# Interface mutations in a minibinder against a glutaredoxin domain-containing protein

The target was a glutaredoxin domain-containing protein from bacteria of the candidate phyla; the sequence used may represent one domain of it.

Target sequence: MCRGRMLAEVLRRGQAACARQCYRGSLVKRVLLFTMEGNADGEAALAFFQSRGAAVDVRDVGRDPEASAEVFRLAGRLAVPTIVIEDRLFLGFGGHREEIAALVRE

Starting minibinder, 94 residues: SNQALVDKVENASDDEIEDLFNELEDEMKKALGDSPEDIDEDKLEELAEDYEEIAKEQGMPAKQLLKTMYNMMLSGPKKMTPKEKKKLIKMFVQ

The predicted pose of the binder on its target:
Amino acid sequence: MCRGRMLAEVLRRGQAACARQCYRGSLVKRVLLFTMEGNADGEAALAFFQSRGAAVDVRDVGRDPEASAEVFRLAGRLAVPTIVIEDRLFLGFGGHREEIAALVRE
Amino acid sequence: SNQALVDKVENASDDEIEDLFNELEDEMKKALGDSPEDIDEDKLEELAEDYEEIAKEQGMPAKQLLKTMYNMMLSGPKKMTPKEKKKLIKMFVQ
Repeated sequence: MCRGRMLAEVLRRGQAACARQCYRGSLVKRVLLFTMEGNADGEAALAFFQSRGAAVDVRDVGRDPEASAEVFRLAGRLAVPTIVIEDRLFLGFGGHREEIAALVRE
Repeated sequence: SNQALVDKVENASDDEIEDLFNELEDEMKKALGDSPEDIDEDKLEELAEDYEEIAKEQGMPAKQLLKTMYNMMLSGPKKMTPKEKKKLIKMFVQ
């Protein structure tokens, strides 16, 4: 939406001069990512969210008992990656990439 | 192959779930050890072979899945509801 040099400055501040469209957009979307070391789909998800400037909260299911308990409560299973954006939960990234991209962009 | 046991767990009352959970916990402690910090890694690897298919579906190695399930069983808050316990039991017995 906001392009060029102004967009770069907007992203550094977390919201912006063109905030009307970007404010409602995915630039400040909070993403909860349950993953573990060595999970390729989870690594792809993290790289994707970082490339889009999303605020990603990464939970390590392999090392953090609270993360594993939380994903189990949310998803009913210990699936990685599990992605929570707003009120949507996704089991896996690659098979949901387009829908996830739409949510992060708005 | 354990469908009859899974069906029994699915239909169990909350009190029956509590009893089953305690029994399963005792069996897992005999196999793997009493503490999440001192899990018998060789036994864990041995038992993990039974979980290979489920682990593929969950996106992690079978040894890691079983270790995570066991840690939740031992270190999960005492406030685990019967519904949550039922789900964890089903993962162990599938």

The target site combined loop residues (M36, N39, V61, G62 and G76 through V80) with helical residues (S68, F72 and R73). All structures and binding outcomes described here were computational predictions, with nothing measured experimentally. Each trial mutated the best design so far, termed the reference, and was compared with it.

## Contacts around target N39 and L78

Trial 1 introduced G59A at a binder loop glycine whose backbone hydrogen-bonded to target N39. For G59A, predicted binding was lower. Alanine only grazed target N39 and V80, and binder Q58 lost its backbone bond to V80, suggesting that even a methyl group disturbed the loop's fit.

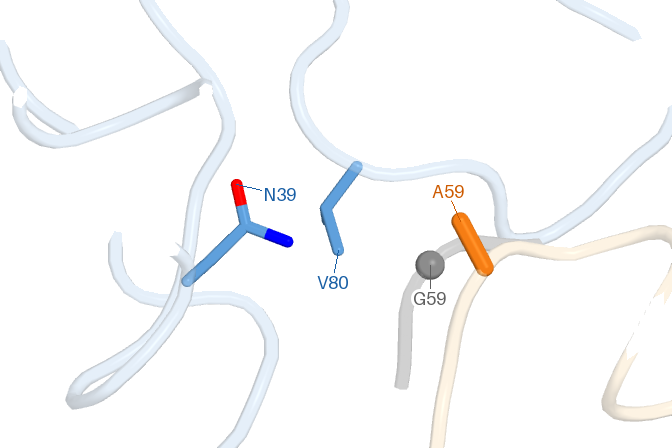
G59A beside target N39 and V80, with the old side chain in gray, the new one in orange and target residues in blue. Each close-up shows one of several predicted models, with close polar atoms joined by dashes; the text follows the consensus of the predictions, so the two can differ.

Trial 2 made M69N in helix 4, where methionine had only brushed target L78. When asparagine was put there, predicted affinity fell sharply. No reliable binding pose emerged. The methionine may have supported the binder's own hydrophobic packing, a role poorly suited to a polar amide.

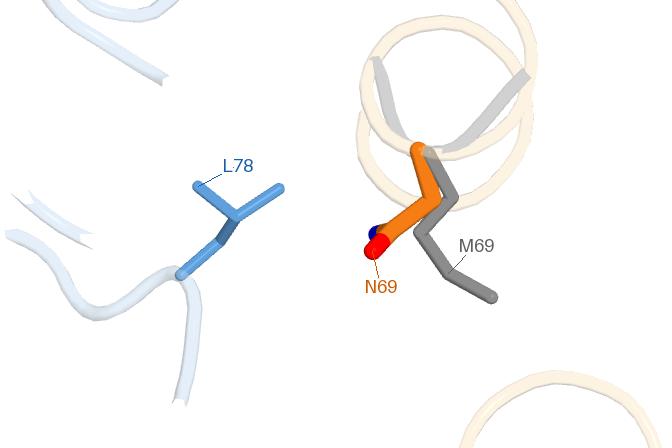
M69N beside target L78.

Trial 3 combined Q64E, L65V and M91Q. Binder Q64 had touched target M36 and hydrogen-bonded to the G62 backbone, L65 had touched target L78, and M91 had touched target F72 and L78. Given these mutations, the binder was expected to bind far worse. It could not be placed with confidence. Lost hydrophobic coverage was a plausible cause, but no mutation could be singled out.

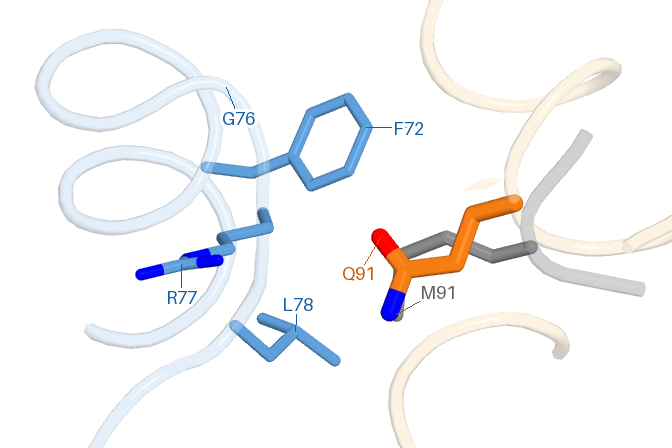
M91Q beside target F72, G76, R77 and L78.

Trial 4 made Q58N in helix 3, where glutamine had rested against target R77 and L78 and hydrogen-bonded to the backbones of L78 and V80. Against the reference, predicted binding was stronger, and Q58N was carried forward. Asparagine hydrogen-bonded to target R77, packed against L78 and A79, and kept the backbone bond to V80; binder E57 gained a backbone bond to target R77. The shorter amide probably fitted this target loop more closely.

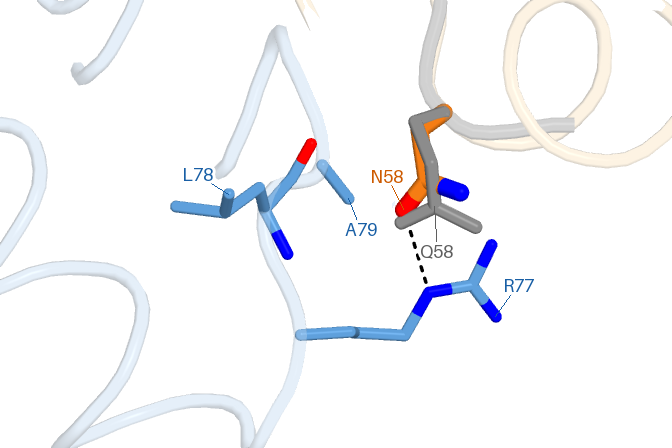
Q58N beside target R77, L78 and A79.

## The patch around target F72

Trial 5 combined M60L, M72L and L88I. Binder M60 had contacted target M36 and L78, M72 had contacted target F72 and L78, and L88 had contacted target F72. The variant was predicted to be strongly affinity-lowering. No dependable pose was found. All three replacements were hydrophobic, so side-chain shape or flexibility presumably mattered at one or more positions.

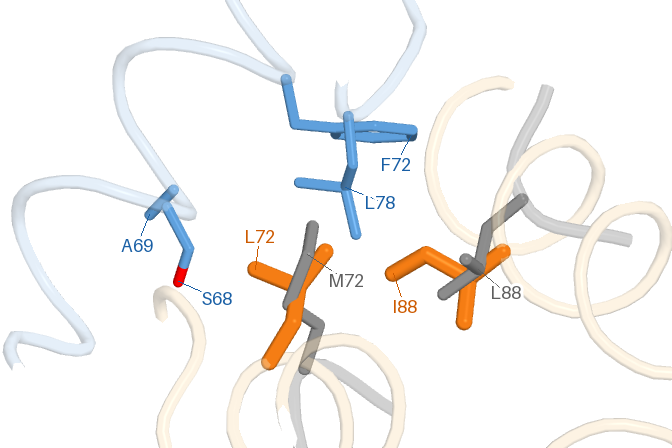
M72L and L88I beside target S68, A69, F72 and L78.

Trial 6 made E84G in helix 5, where glutamate had lightly touched target F72 and R73. For E84G, computed binding was much lower. Glycine retained only a glancing contact with F72. So small a contact change did not explain the result; a less stable helix or lost attraction to target R73 might have contributed.

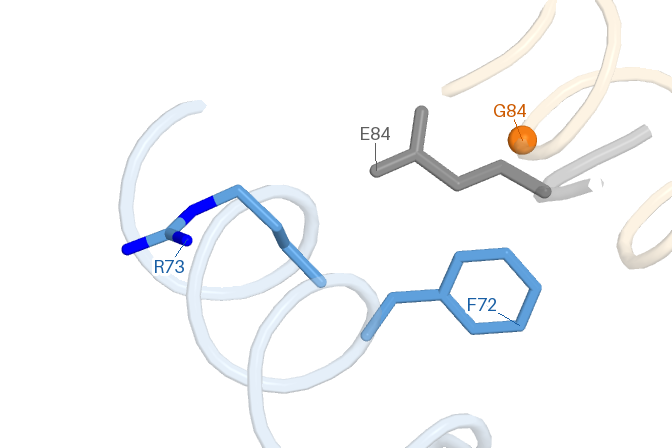
E84G beside target F72 and R73.

Trial 7 replaced the same peripheral glutamate through E84W. With tryptophan in the binder, predicted affinity fell. The ring packed against target F72, but this apparently did not compensate for removing the carboxylate, a loss shared with E84G.

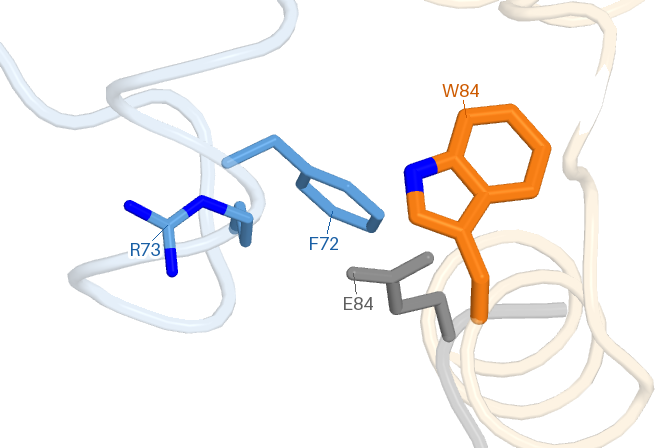
E84W beside target F72 and R73.

Trial 8 made K87Y in helix 5, where lysine had lain against target G76. Given tyrosine, the binder was expected to bind much worse. The ring contacted both F72 and G76 of the target, so contacts alone did not account for the decline. The position may have favored a flexible, positively charged side chain.

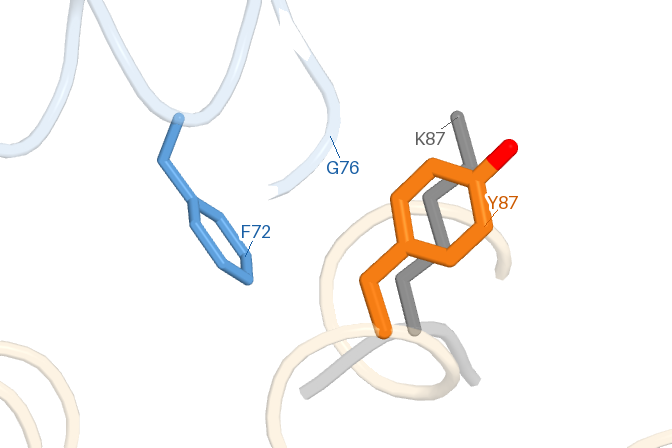
K87Y beside target F72 and G76.

## The binder loop and adjoining helix 4

Trial 9 introduced G59F at the glycine bonded to target N39. Relative to the reference, modelled binding was weaker. Phenylalanine reached target A79 and L91 but lost the N39 bond, while binder N58 lost its bonds to target R77 and V80. Despite gains elsewhere, the ring appeared to unseat the loop.

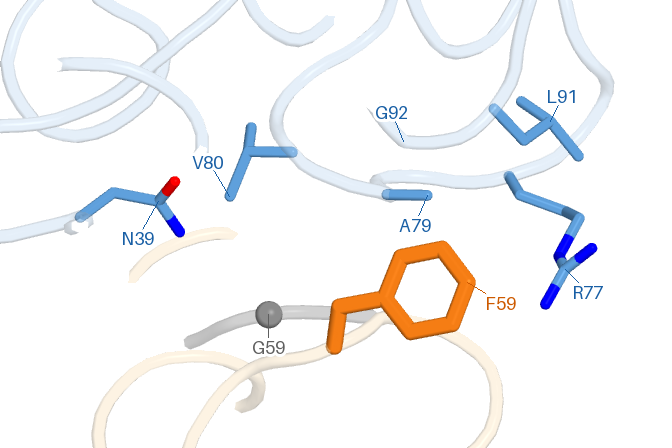
G59F beside target N39, R77, A79, V80, L91 and G92.

Trial 10 made L65N in helix 4, replacing a leucine that touched target L78. The variant was predicted to be roughly affinity-preserving and was not adopted. Asparagine made no persistent target contact, and binder N58 lost its bond to target R77. Binder M72 and S75 gained contacts with target A69 and P65, respectively, possibly offsetting these losses.

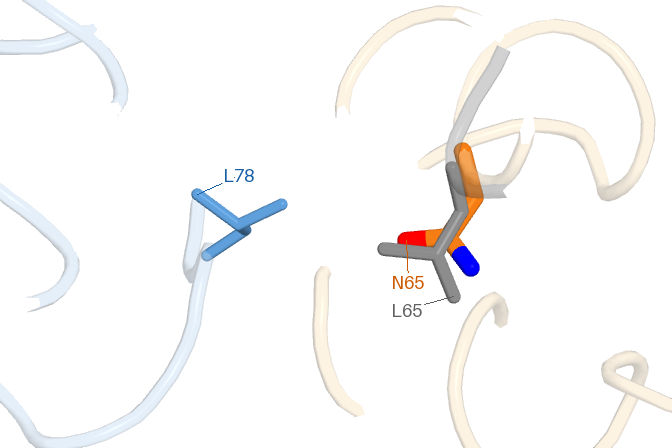
L65N beside target L78.

Trial 11 repeated G59A at the glycine bonded to target N39, now alongside binder N58. For this mutation, predicted binding was much lower. The N39 bond survived, but N58 exchanged its bond to target R77 for one to the L78 backbone. These contacts did not explain the size of the drop; the loop may have needed glycine's conformational freedom.

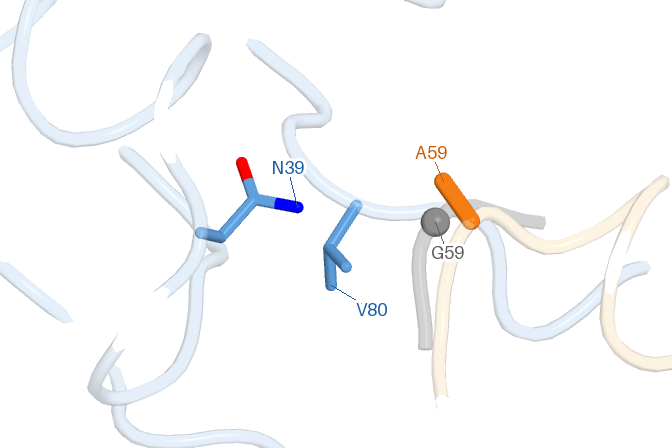
G59A beside target N39 and V80.

## The interface rim and outlying positions

Trial 12 combined I54L, N71R and K87R. Binder I54 and N71 had made no lasting target contact, whereas K87 had touched target G76. When these mutations entered the binder, predicted affinity rose, and all three joined Q58N in the reference. Binder R87 contacted target F72 and G76, while L54 and R71 remained unengaged. Binder N58 traded its bond to target R77 for bonds to the L78 and A79 backbones. Arginine at 87 may have added packing while keeping the charge that tyrosine lacked, although its contribution was not isolated.

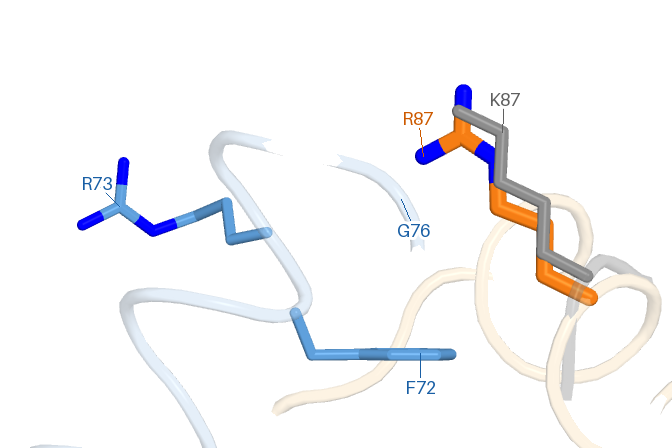
K87R beside target F72, R73 and G76.

Trial 13 combined N58F, T68N and E84W. Binder N58 had bonded to the target backbone from L78 through V80, T68 had touched target L78, and E84 had grazed target F72 and R73. Given this set, the binder was expected to bind worse. The pose shifted: F58 met target N39, L78 and V80, N68 met target M36 and E37, and W84 met target S68, A69 and F72. Binder E57 and G59 lost their backbone bonds, suggesting that the new contacts could not replace the original network.

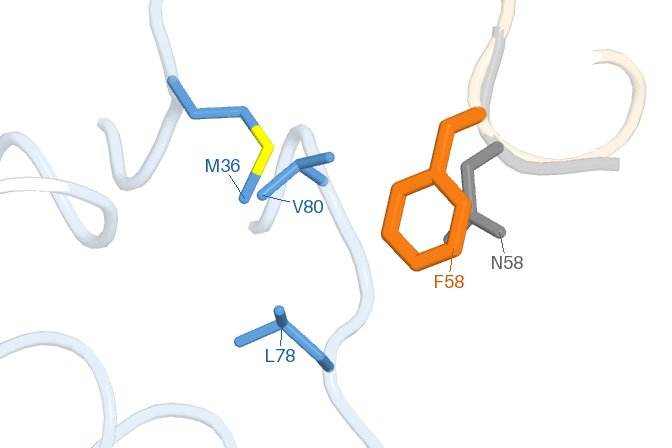
N58F beside target M36, L78 and V80, with the old binder superimposed on the new pose.

Trial 14 made D38N at a binder loop position with no persistent target contact. Compared with the reference, predicted binding was about equivalent, and the mutation was not kept. Asparagine also stayed clear of the target, so this charge probably mattered little.

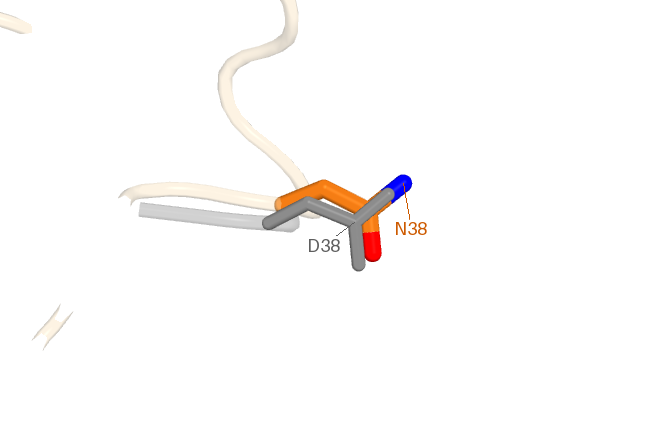
D38N, with no target residue near enough to be drawn.

## The surface spanning target M36, G62 and L78

Trial 15 combined M60I, Q64D and F92I. Binder M60 had touched target M36, L78 and V80, Q64 had touched target M36 and bonded to the G62 backbone, and F92 had made no stable target contact. The variant was computed to be strongly affinity-lowering. I60 kept the same partners and I92 remained unengaged, but D64 lacked the G62 bond. Binder N58 also lost its bonds to target L78 and A79, and R87 left target G76. Aspartate's lack of a side-chain donor and altered internal packing were both possible causes.

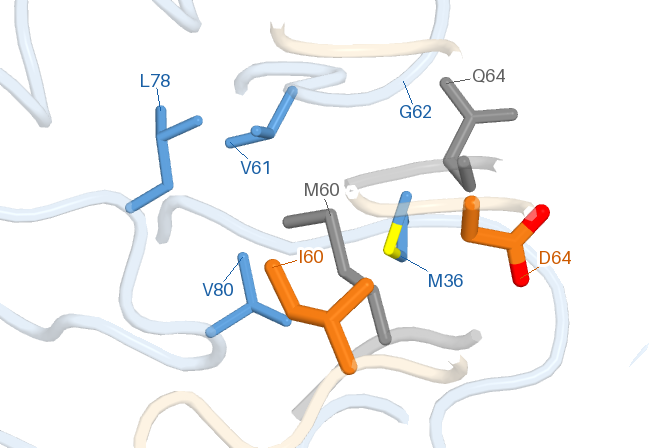
M60I and Q64D beside target M36, V61, G62, L78 and V80.

Trial 16 made Q64L alone, replacing the glutamine that engaged target M36 and G62. For Q64L, modelled binding was lower. Leucine packed against both residues without the hydrogen bond, while binder M60 and P77 gained contacts with target V61 and E66, respectively. The bond was apparently worth more than the added packing.

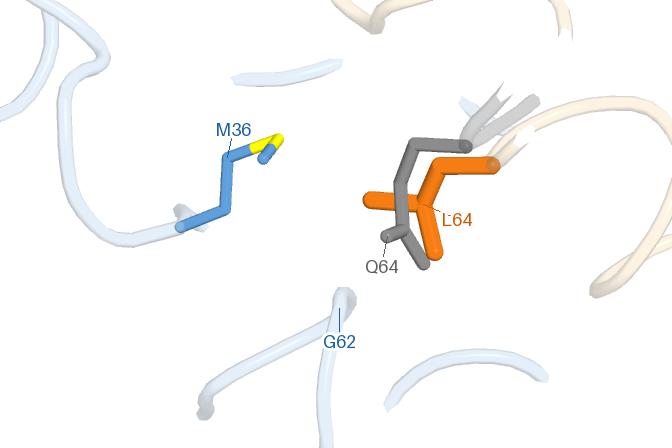
Q64L beside target M36 and G62.

Trial 17 combined G59K, M60I and T68V. Binder G59 had bonded to target N39, M60 had touched target M36, L78 and V80, and T68 had touched target L78. With these mutations in place, predicted affinity fell steeply. All three positions kept their partners, and V68 added target G62, but binder N58 lost its bonds to target A79 and V80. Loop distortion after glycine replacement was plausible, though the other mutations could have contributed.

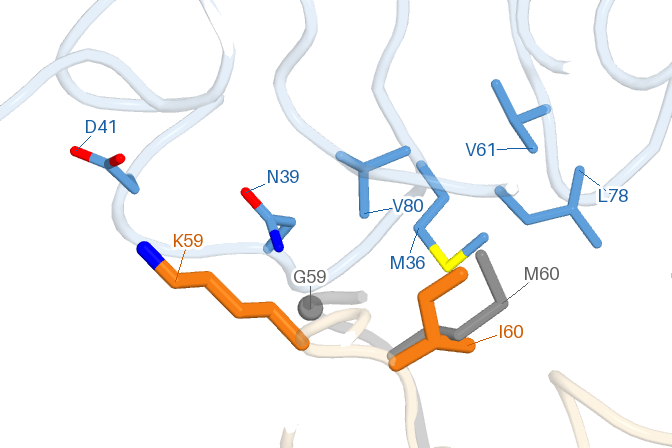
M60I and G59K beside target M36, N39, D41, V61, L78 and V80.

Trial 18 combined G59Q, M72S and M91N, replacing the glycine bonded to target N39 and two methionines that covered target F72 and L78. Given these changes, the binder was expected to bind far worse. It adopted a different pose, with Q59 disengaged, S72 bonded to target A69 and R73, and N91 bonded to the target G76 backbone. The altered loop and smaller polar residues probably could not sustain the original arrangement.

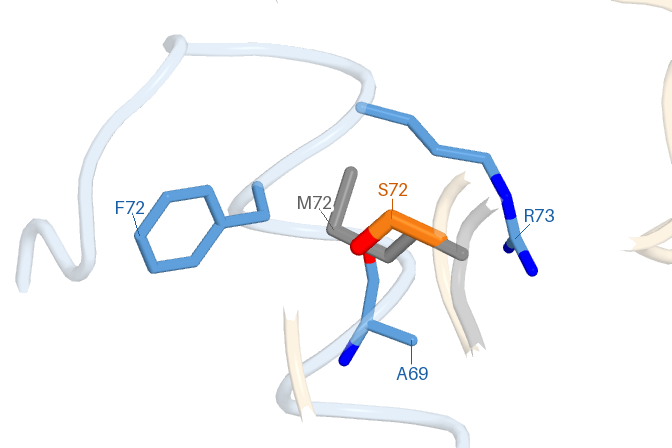
M72S beside target A69, F72 and R73, with the old binder superimposed on the new pose.

## The complete interface

The best design was the reference established in trial 12, carrying I54L, Q58N, N71R and K87R. Its interface was modelled with confidence, and its predicted binding exceeded that of the starting design.

Final sequence: SNQALVDKVENASDDEIEDLFNELEDEMKKALGDSPEDIDEDKLEELAEDYEELAKENGMPAKQLLKTMYRMMLSGPKKMTPKEKKRLIKMFVQ

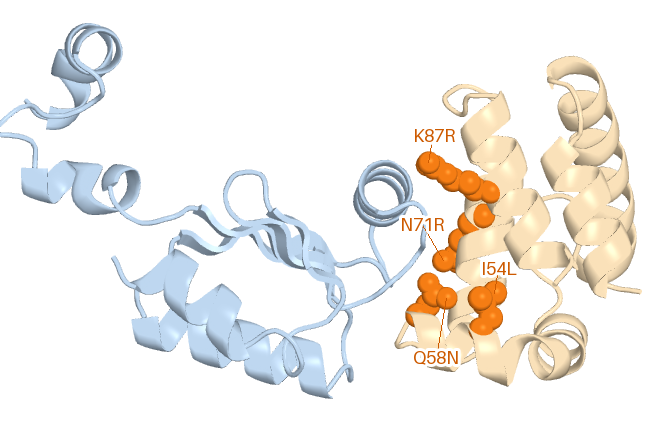
The final complex, with the target in pale blue, the binder in pale orange and side chains that differ from the start as orange spheres.

The predictions favored a closely fitted binder segment against target N39 and R77 through V80, with a short amide at 58 and glycine at 59. They also favored glutamine at binder position 64, able to donate a hydrogen bond to the target G62 backbone. Binder M60, T68, M72, L88 and M91 covered the hydrophobic surface of target M36, F72 and L78, although these positions were changed only in combinations. At the rim, the preferred design kept glutamate at 84 and a long, positively charged residue at 87.

Binder positions 38 and 65 tolerated asparagine, whereas M69 did not, despite its minimal target contact. The predictions argued against replacing binder G59, removing the amide at 64, placing aromatic rings at 84 or 87, or reshaping several hydrophobic contacts at once. Added packing alone was a poor guide to predicted affinity for this target.